The target was the molybdopterin synthase sulfur carrier subunit from Gammaproteobacteria.

Target sequence: MIKVLFFGRLGDIAGAEERKVSVPEQVRTVDDLRQLLGEDGEALAKALNEPQVMVAVNQDLVEWDHVFEDEDEVAFLPPVTGG

Starting minibinder sequence: MRERIRREVRFSANMLRRALRRKDDPARLIAYIIVGSHALRYYLREAREYLGIHVDASRFKFLRYEEYAGYSIEELKEAMREIIEIFEEILREL

Predicted starting complex, target first:
């Protein structure tokens, strides 16, 4: 079980600012997790795949190939709009 | 909205504080500055637009990644501290 946080507009799109998620054994990286979460709907899939979305695990920035562990907190941070 | 902004600004400030305590290389510190700068602009706008809260961030220059080339570790950490200070000002106004 992991905790997923959706920051800013990502929370509006996801319908929740926080979710607790049971992940299948084959979902290992934060990129895998992004794809799993995107199965909930096209809007969330598109938003999470925007080029400047960043991801943090336990408050540390990570690359998309980072392998998370059970009980981790994974936060998706939206891109800056109107830069 | 107020509680979401508070929680997310606090998270962002804590992320930068954690990075300050680690011995990261310059590229990692710049990455944290860029993410912190984007978050700062995001939450300054949200606080203003949704809550009528205006925090002055003019002391901080929003630079691109490559503009930090040549900064010393201490200059990079000082930029991170400035971002944290402005996050704290937002939190005090919430």
């Amino acid at each position: 079980m992991i905790k997923v946080l959706f920051f800013g507009r990502l929370g509006d799109i996801a319908g929740a600012e926080e979710r607790k998620v049971s992940v299948p054994e084959q979902v290992r990286t934060v990129d895998d997790l992004r794809q799993l979460l995107g199965e909930d709907g096209e809007a969330l899939a598109k938003a999470l795949n925007e080029p400047q979305v960043m991801v943090a695990v336990n408050q540390d920035l990570v690359e998309w190939d980072h392998v998370f562990e059970d009980e981790d907190e994974v936060a998706f941070l939206p891109p800056v709009t109107g830069g | 909205m107020r509680e979401r902004i508070r929680r997310e600004v606090r998270f962002s400030a804590n992320m930068l504080r954690r990075a300050l305590r680690r011995k990261d290389d310059p590229a990692r510190l710049i990455a944290y500055i860029i993410v912190g700068s984007h978050a700062l602009r995001y939450y300054l706008r949200e606080a203003r637009e949704y809550l009528g809260i205006h925090v002055d961030a003019s002391r901080f220059k929003f630079l691109r990644y490559e503009e930090y080339a040549g900064y010393s570790i201490e200059e990079l950490k000082e930029a991170m501290r400035e971002i944290i200070e402005i996050f704290e000002e937002i939190l005090r106004e919430l």

All structures and outcomes here came from computational prediction, and none was measured in an experiment.

The first step put phenylalanine in place of binder Tyr32 and aspartate in place of Tyr42, and was predicted to be damaging. Phe32 still lay against target Leu61 but lacked the hydroxyl to hydrogen-bond with its backbone. Asp42 gave up the tyrosine's contacts with target Gly8, Arg9 and Pro78.

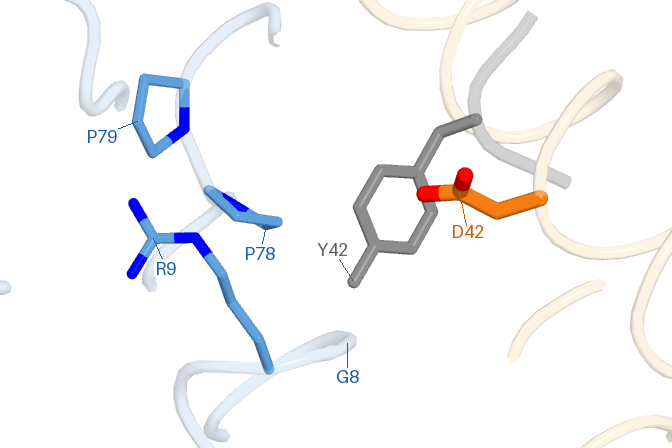
Aspartate (orange) in place of binder Tyr42 (gray), with target Gly8, Arg9 and Pro78 in blue. Only one of the repeated predictions is pictured each time, with dashes for its possible hydrogen bonds; only those that persist from model to model count as bonds in the text.

Leucine in place of Tyr32 and phenylalanine in place of Tyr42, again in the starting design, were expected to reduce affinity greatly. Both hydroxyls were gone, but the binder could not be placed reliably, so no contacts explained the loss.

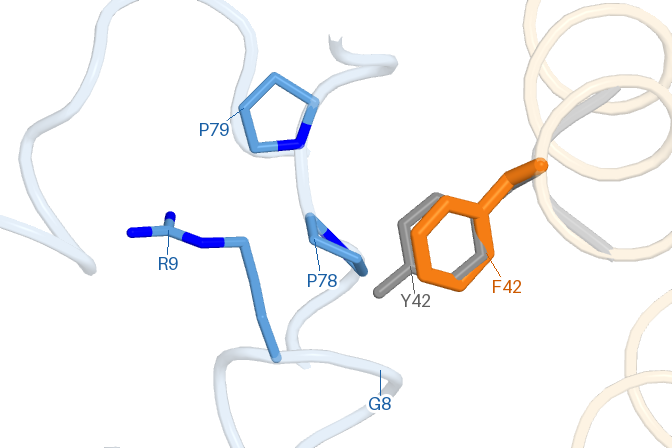
Phenylalanine in place of Tyr42, overlaid on the earlier pose near target Gly8, Arg9 and Pro78.

With glutamine in place of Arg18 and tyrosine in place of Arg41, predicted affinity fell. Gln18 traded a salt bridge to target Asp60 for a hydrogen bond to the neighboring Gln59 backbone. Tyr41 only grazed target Val80, where arginine had rested against Val80 and Gly83.

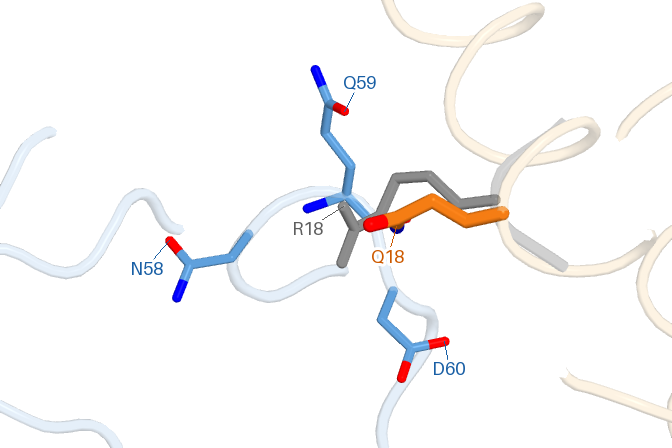
Glutamine in place of Arg18, beside target Gln59 and Asp60.

Lysine in place of Arg18 and tyrosine in place of Arg28 were predicted to be damaging. Lysine bonded to the backbone of target Asn58 instead of pairing with Asp60, suggesting that positive charge alone was insufficient. Tyr28 lost a hydrogen bond to the target Leu61 backbone.

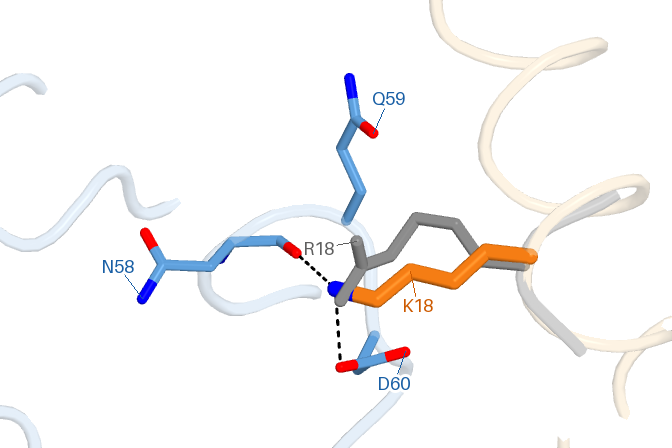
Lysine in place of Arg18, near target Asn58 and Asp60.

Histidine in place of Arg18, with serine in place of Ala31, was expected to reduce affinity. His18 touched target Asp60 without a salt bridge, and Ser31 lost alanine's faint contact with target Leu61.

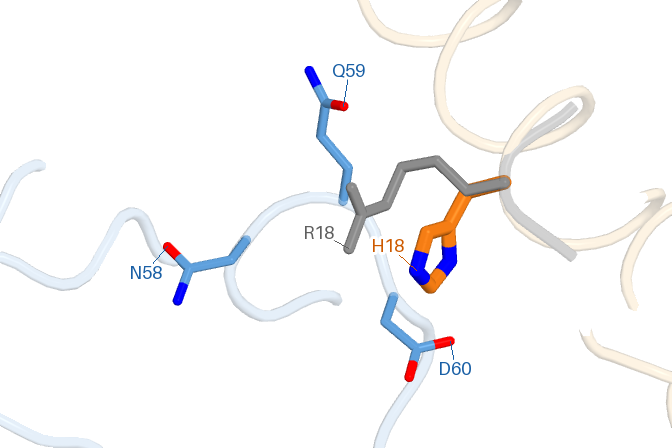
Histidine in place of Arg18, with target Gln59 and Asp60.

The next step, phenylalanine in place of Glu8 and proline in place of Ala31, was predicted to be advantageous and became the running best. Glutamate had touched target Phe7 and hydrogen-bonded to the Gly8 backbone. The ring instead spread across target Phe6, Phe7 and Glu17, perhaps burying more surface. Pro31 stayed marginal, while binder Tyr43 gained a bond to the target Gly8 backbone.

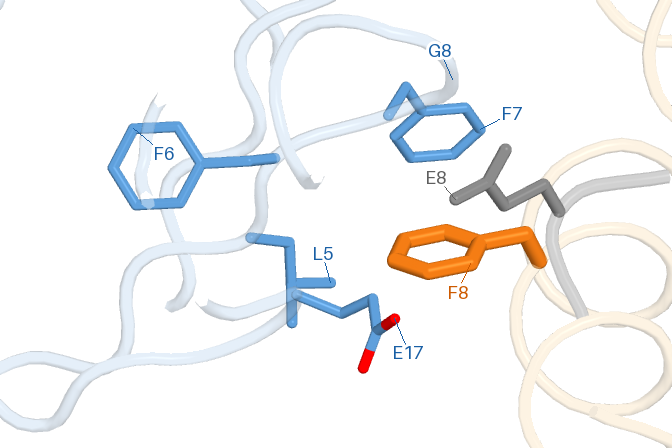
Phenylalanine in place of Glu8, near target Phe6, Phe7 and Glu17.

Leucine in place of Val35 and methionine in place of Arg64 lowered predicted affinity. On the second helix, valine had nestled among target Met54, Leu61 and Leu77. Leucine lost Leu61, suggesting that shape mattered in this hydrophobic patch. Loop position 64 made no stable contact before or after.

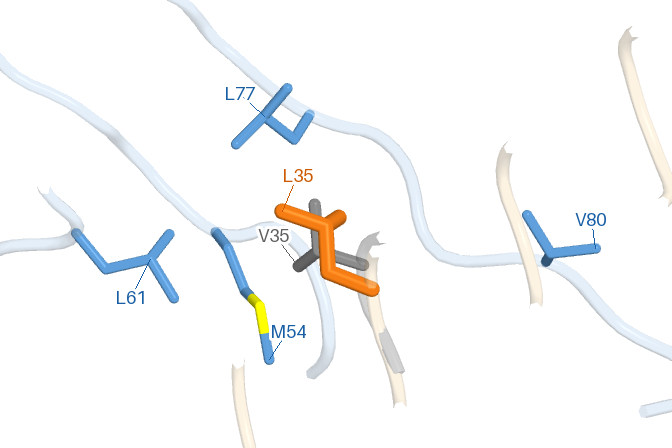
Leucine in place of Val35, among target Met54, Leu61 and Leu77.

Histidine in place of Tyr43, also paired with methionine in place of Arg64, was predicted to be damaging. The shorter ring lost the hydrogen bond to target Gly8, although Met64, which again made no stable contact, could have contributed to both setbacks.

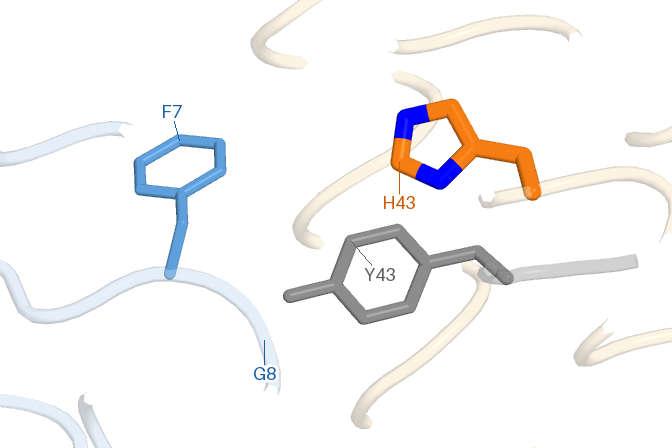
Histidine in place of Tyr43, beside target Phe7 and Gly8.

Four mutations came together: arginine in place of Phe8, alanine in place of Pro31, glycine in place of Ile34 and glutamate in place of Tyr50. They were expected to reduce affinity. Arg8 kept target Phe7 and bonded to the Glu17 backbone but lost Phe6, and binder Arg4 and Arg7 each lost a salt bridge. The other new residues made little or no contact, though glycine may have loosened the helix.

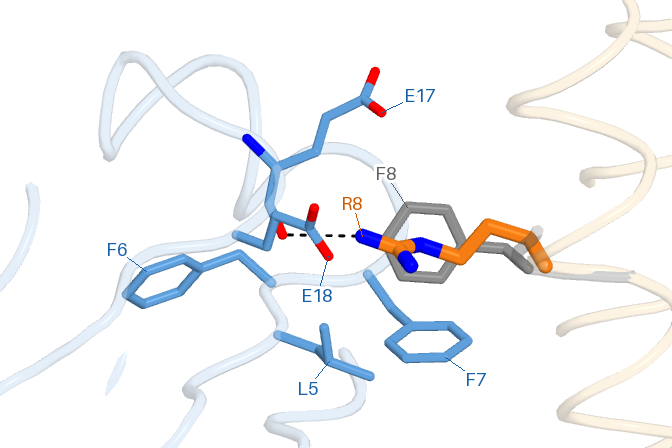
Arginine in place of Phe8, with target Phe6, Phe7 and Glu17.

Leucine in place of Ser12, serine in place of Gly36, leucine in place of Ala39 and glutamate in place of Tyr42 were expected to enhance affinity, giving a new running best. Where the small residues had offered little, Leu12 now leaned on target Phe7 and Leu39 on target Pro78. Ser36 and Glu42 made no stable contact. The added hydrophobic packing plausibly outweighed the contacts that binder Tyr42 and Tyr43 had made with target Gly8.

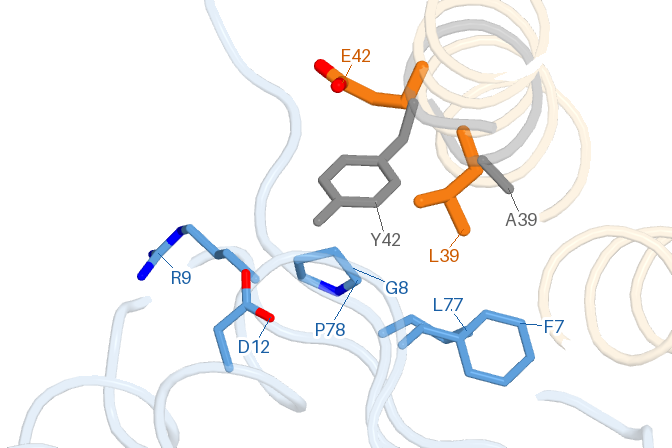
Glutamate in place of Tyr42 and leucine in place of Ala39, near target Gly8 and Pro78.

Predicted affinity dropped in neither of the carried-forward steps, so subsequent mutations were built on both. Leucine in place of Ile34 and methionine in place of Val35 were predicted to be damaging. Leu34 lost isoleucine's contact with target Val80, and Met35 exchanged target Leu77 for Leu61. Binder Leu12 and Leu39 also lost their packing, hinting at a shifted fit.

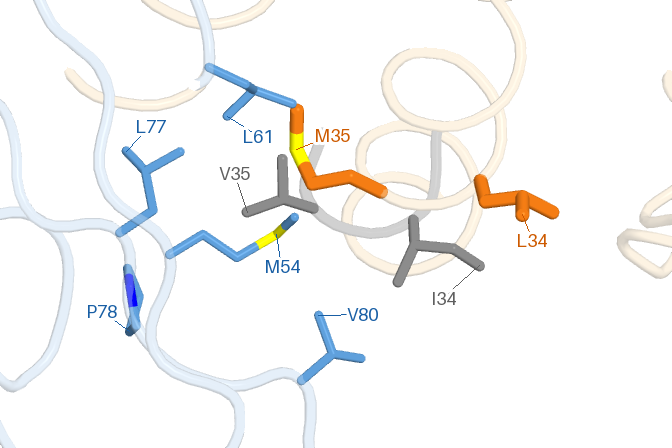
Methionine in place of Val35 and leucine in place of Ile34, with target Met54, Leu77 and Val80.

Leucine in place of Phe8 and lysine in place of Phe11 were expected to reduce affinity. Leu8 retained its predecessor's partners. Phe11 had covered target Leu5, Phe7, Gln59 and Ala75, of which lysine kept only Leu5, and a new salt bridge to target Glu73 apparently could not compensate.

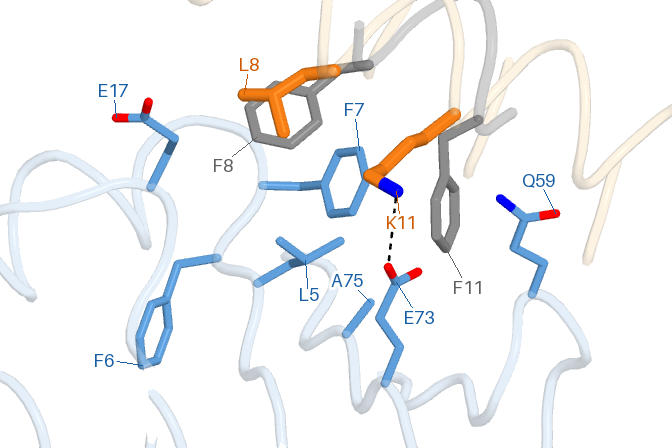
Lysine in place of Phe11 and leucine in place of Phe8, near target Leu5, Phe7 and Glu73.

Another step put leucine in place of Phe11, phenylalanine in place of Leu12, lysine in place of Arg22 and aspartate in place of Tyr43, and was predicted to be severely damaging. Phe12 added target Leu77, but Leu11 no longer reached target Leu5 or Ala75. Lys22 lost the salt bridge to target Asp60, and Asp43 made no stable contact.

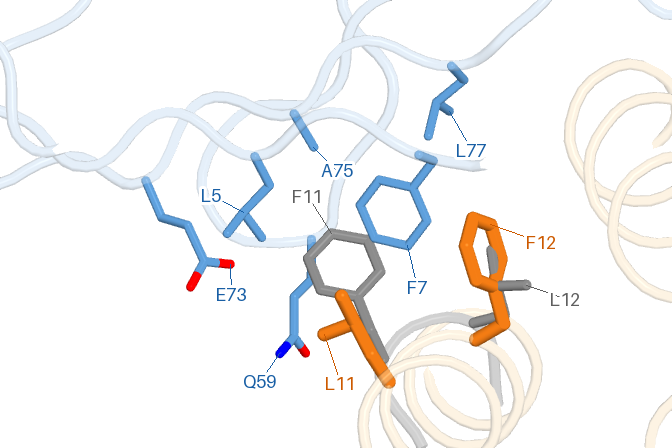
Leucine in place of Phe11 and phenylalanine in place of Leu12, with target Leu5, Phe7 and Ala75.

With tyrosine in place of Arg18 and lysine in place of Tyr32, expected affinity fell sharply. Tyr18 merely touched target Asp60. Lys32 formed its own salt bridge there and stayed against target Leu61, but lost the backbone hydrogen bond. Relocating the charge seemed a poor substitute for the original arrangement.

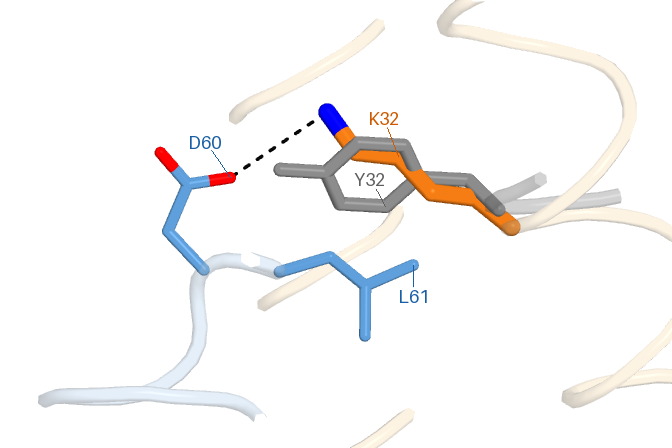
Lysine in place of Tyr32, beside target Asp60 and Leu61.

Methionine in place of Arg7 and glutamate in place of Val35 were predicted to be damaging. Met7 could not keep the salt bridge to target Glu18. Glu35 still met target Met54 and Leu77, but holding a charge against these nonpolar side chains was probably costly.

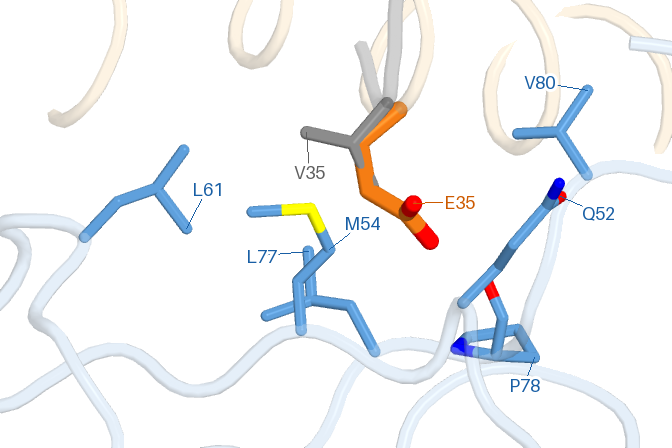
Glutamate in place of Val35, near target Met54 and Leu77.

Phenylalanine in place of His38 and valine in place of Ile84 were predicted to be advantageous and joined the running best. Phe38 kept target Val80 while giving up Thr81 and a hydrogen bond to the Pro79 backbone, and position 84 stayed out of contact. These changes did not explain the gain, though a nonpolar ring may have suited this loop.

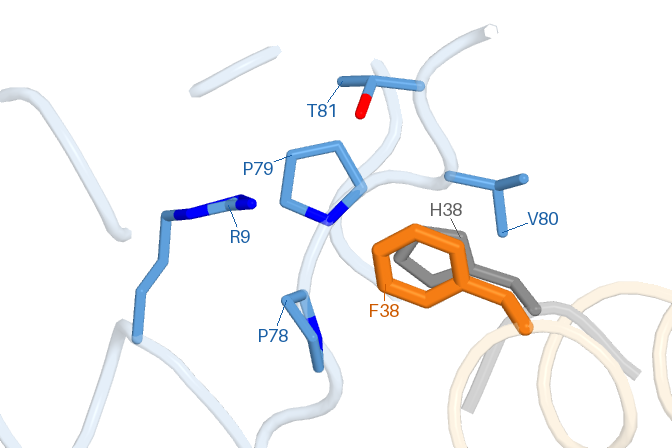
Phenylalanine in place of His38, with target Pro79, Val80 and Thr81.

Glutamine in place of Phe8 and arginine in place of Leu63 were expected to enhance affinity and were kept. Gln8 left the ring's contacts with target Leu5 and Glu17, but retained Phe7 and hydrogen-bonded to the Phe6 backbone. That bond may have helped, although an indirect effect of Arg63, which made no stable contact, remained possible.

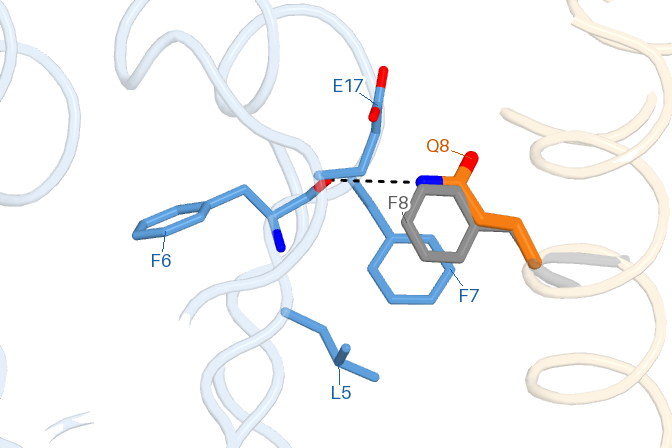
Glutamine in place of Phe8, beside target Phe6 and Phe7.

This gave the best design overall, predicted to bind far better than the start and with a confidently modelled interface: MRERIRRQVRFLANMLRRALRRKDDPARLIPYIIVSSFLLREYLREAREYLGIHVDASRFKFRRYEEYAGYSIEELKEAMREIVEIFEEILREL

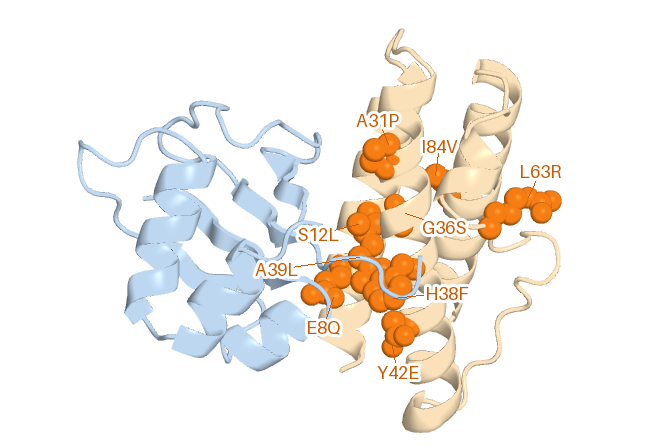
The final complex, with the target pale blue, the binder pale orange and side chains that differ from the start as orange spheres.

Because mutations always came in groups, the lessons for single positions remained inferences. Over the target's strands, the predictions favored a broad aromatic ring at binder position 11, with leucine at 12 against target Phe7 and glutamine at 8 bonding to the backbone. Along the second helix, they favored compact Val35 against target Met54 and Leu77, and nonpolar Ile34, Phe38 and Leu39 around target Pro78 and Val80. The preferred polar anchors were binder Arg18 and Arg22 paired with target Asp60, and binder Tyr32 bonded to the target Leu61 backbone. The predictions disfavored designs that replaced these anchors, removed the ring at 11, or put a larger or charged side chain at 35.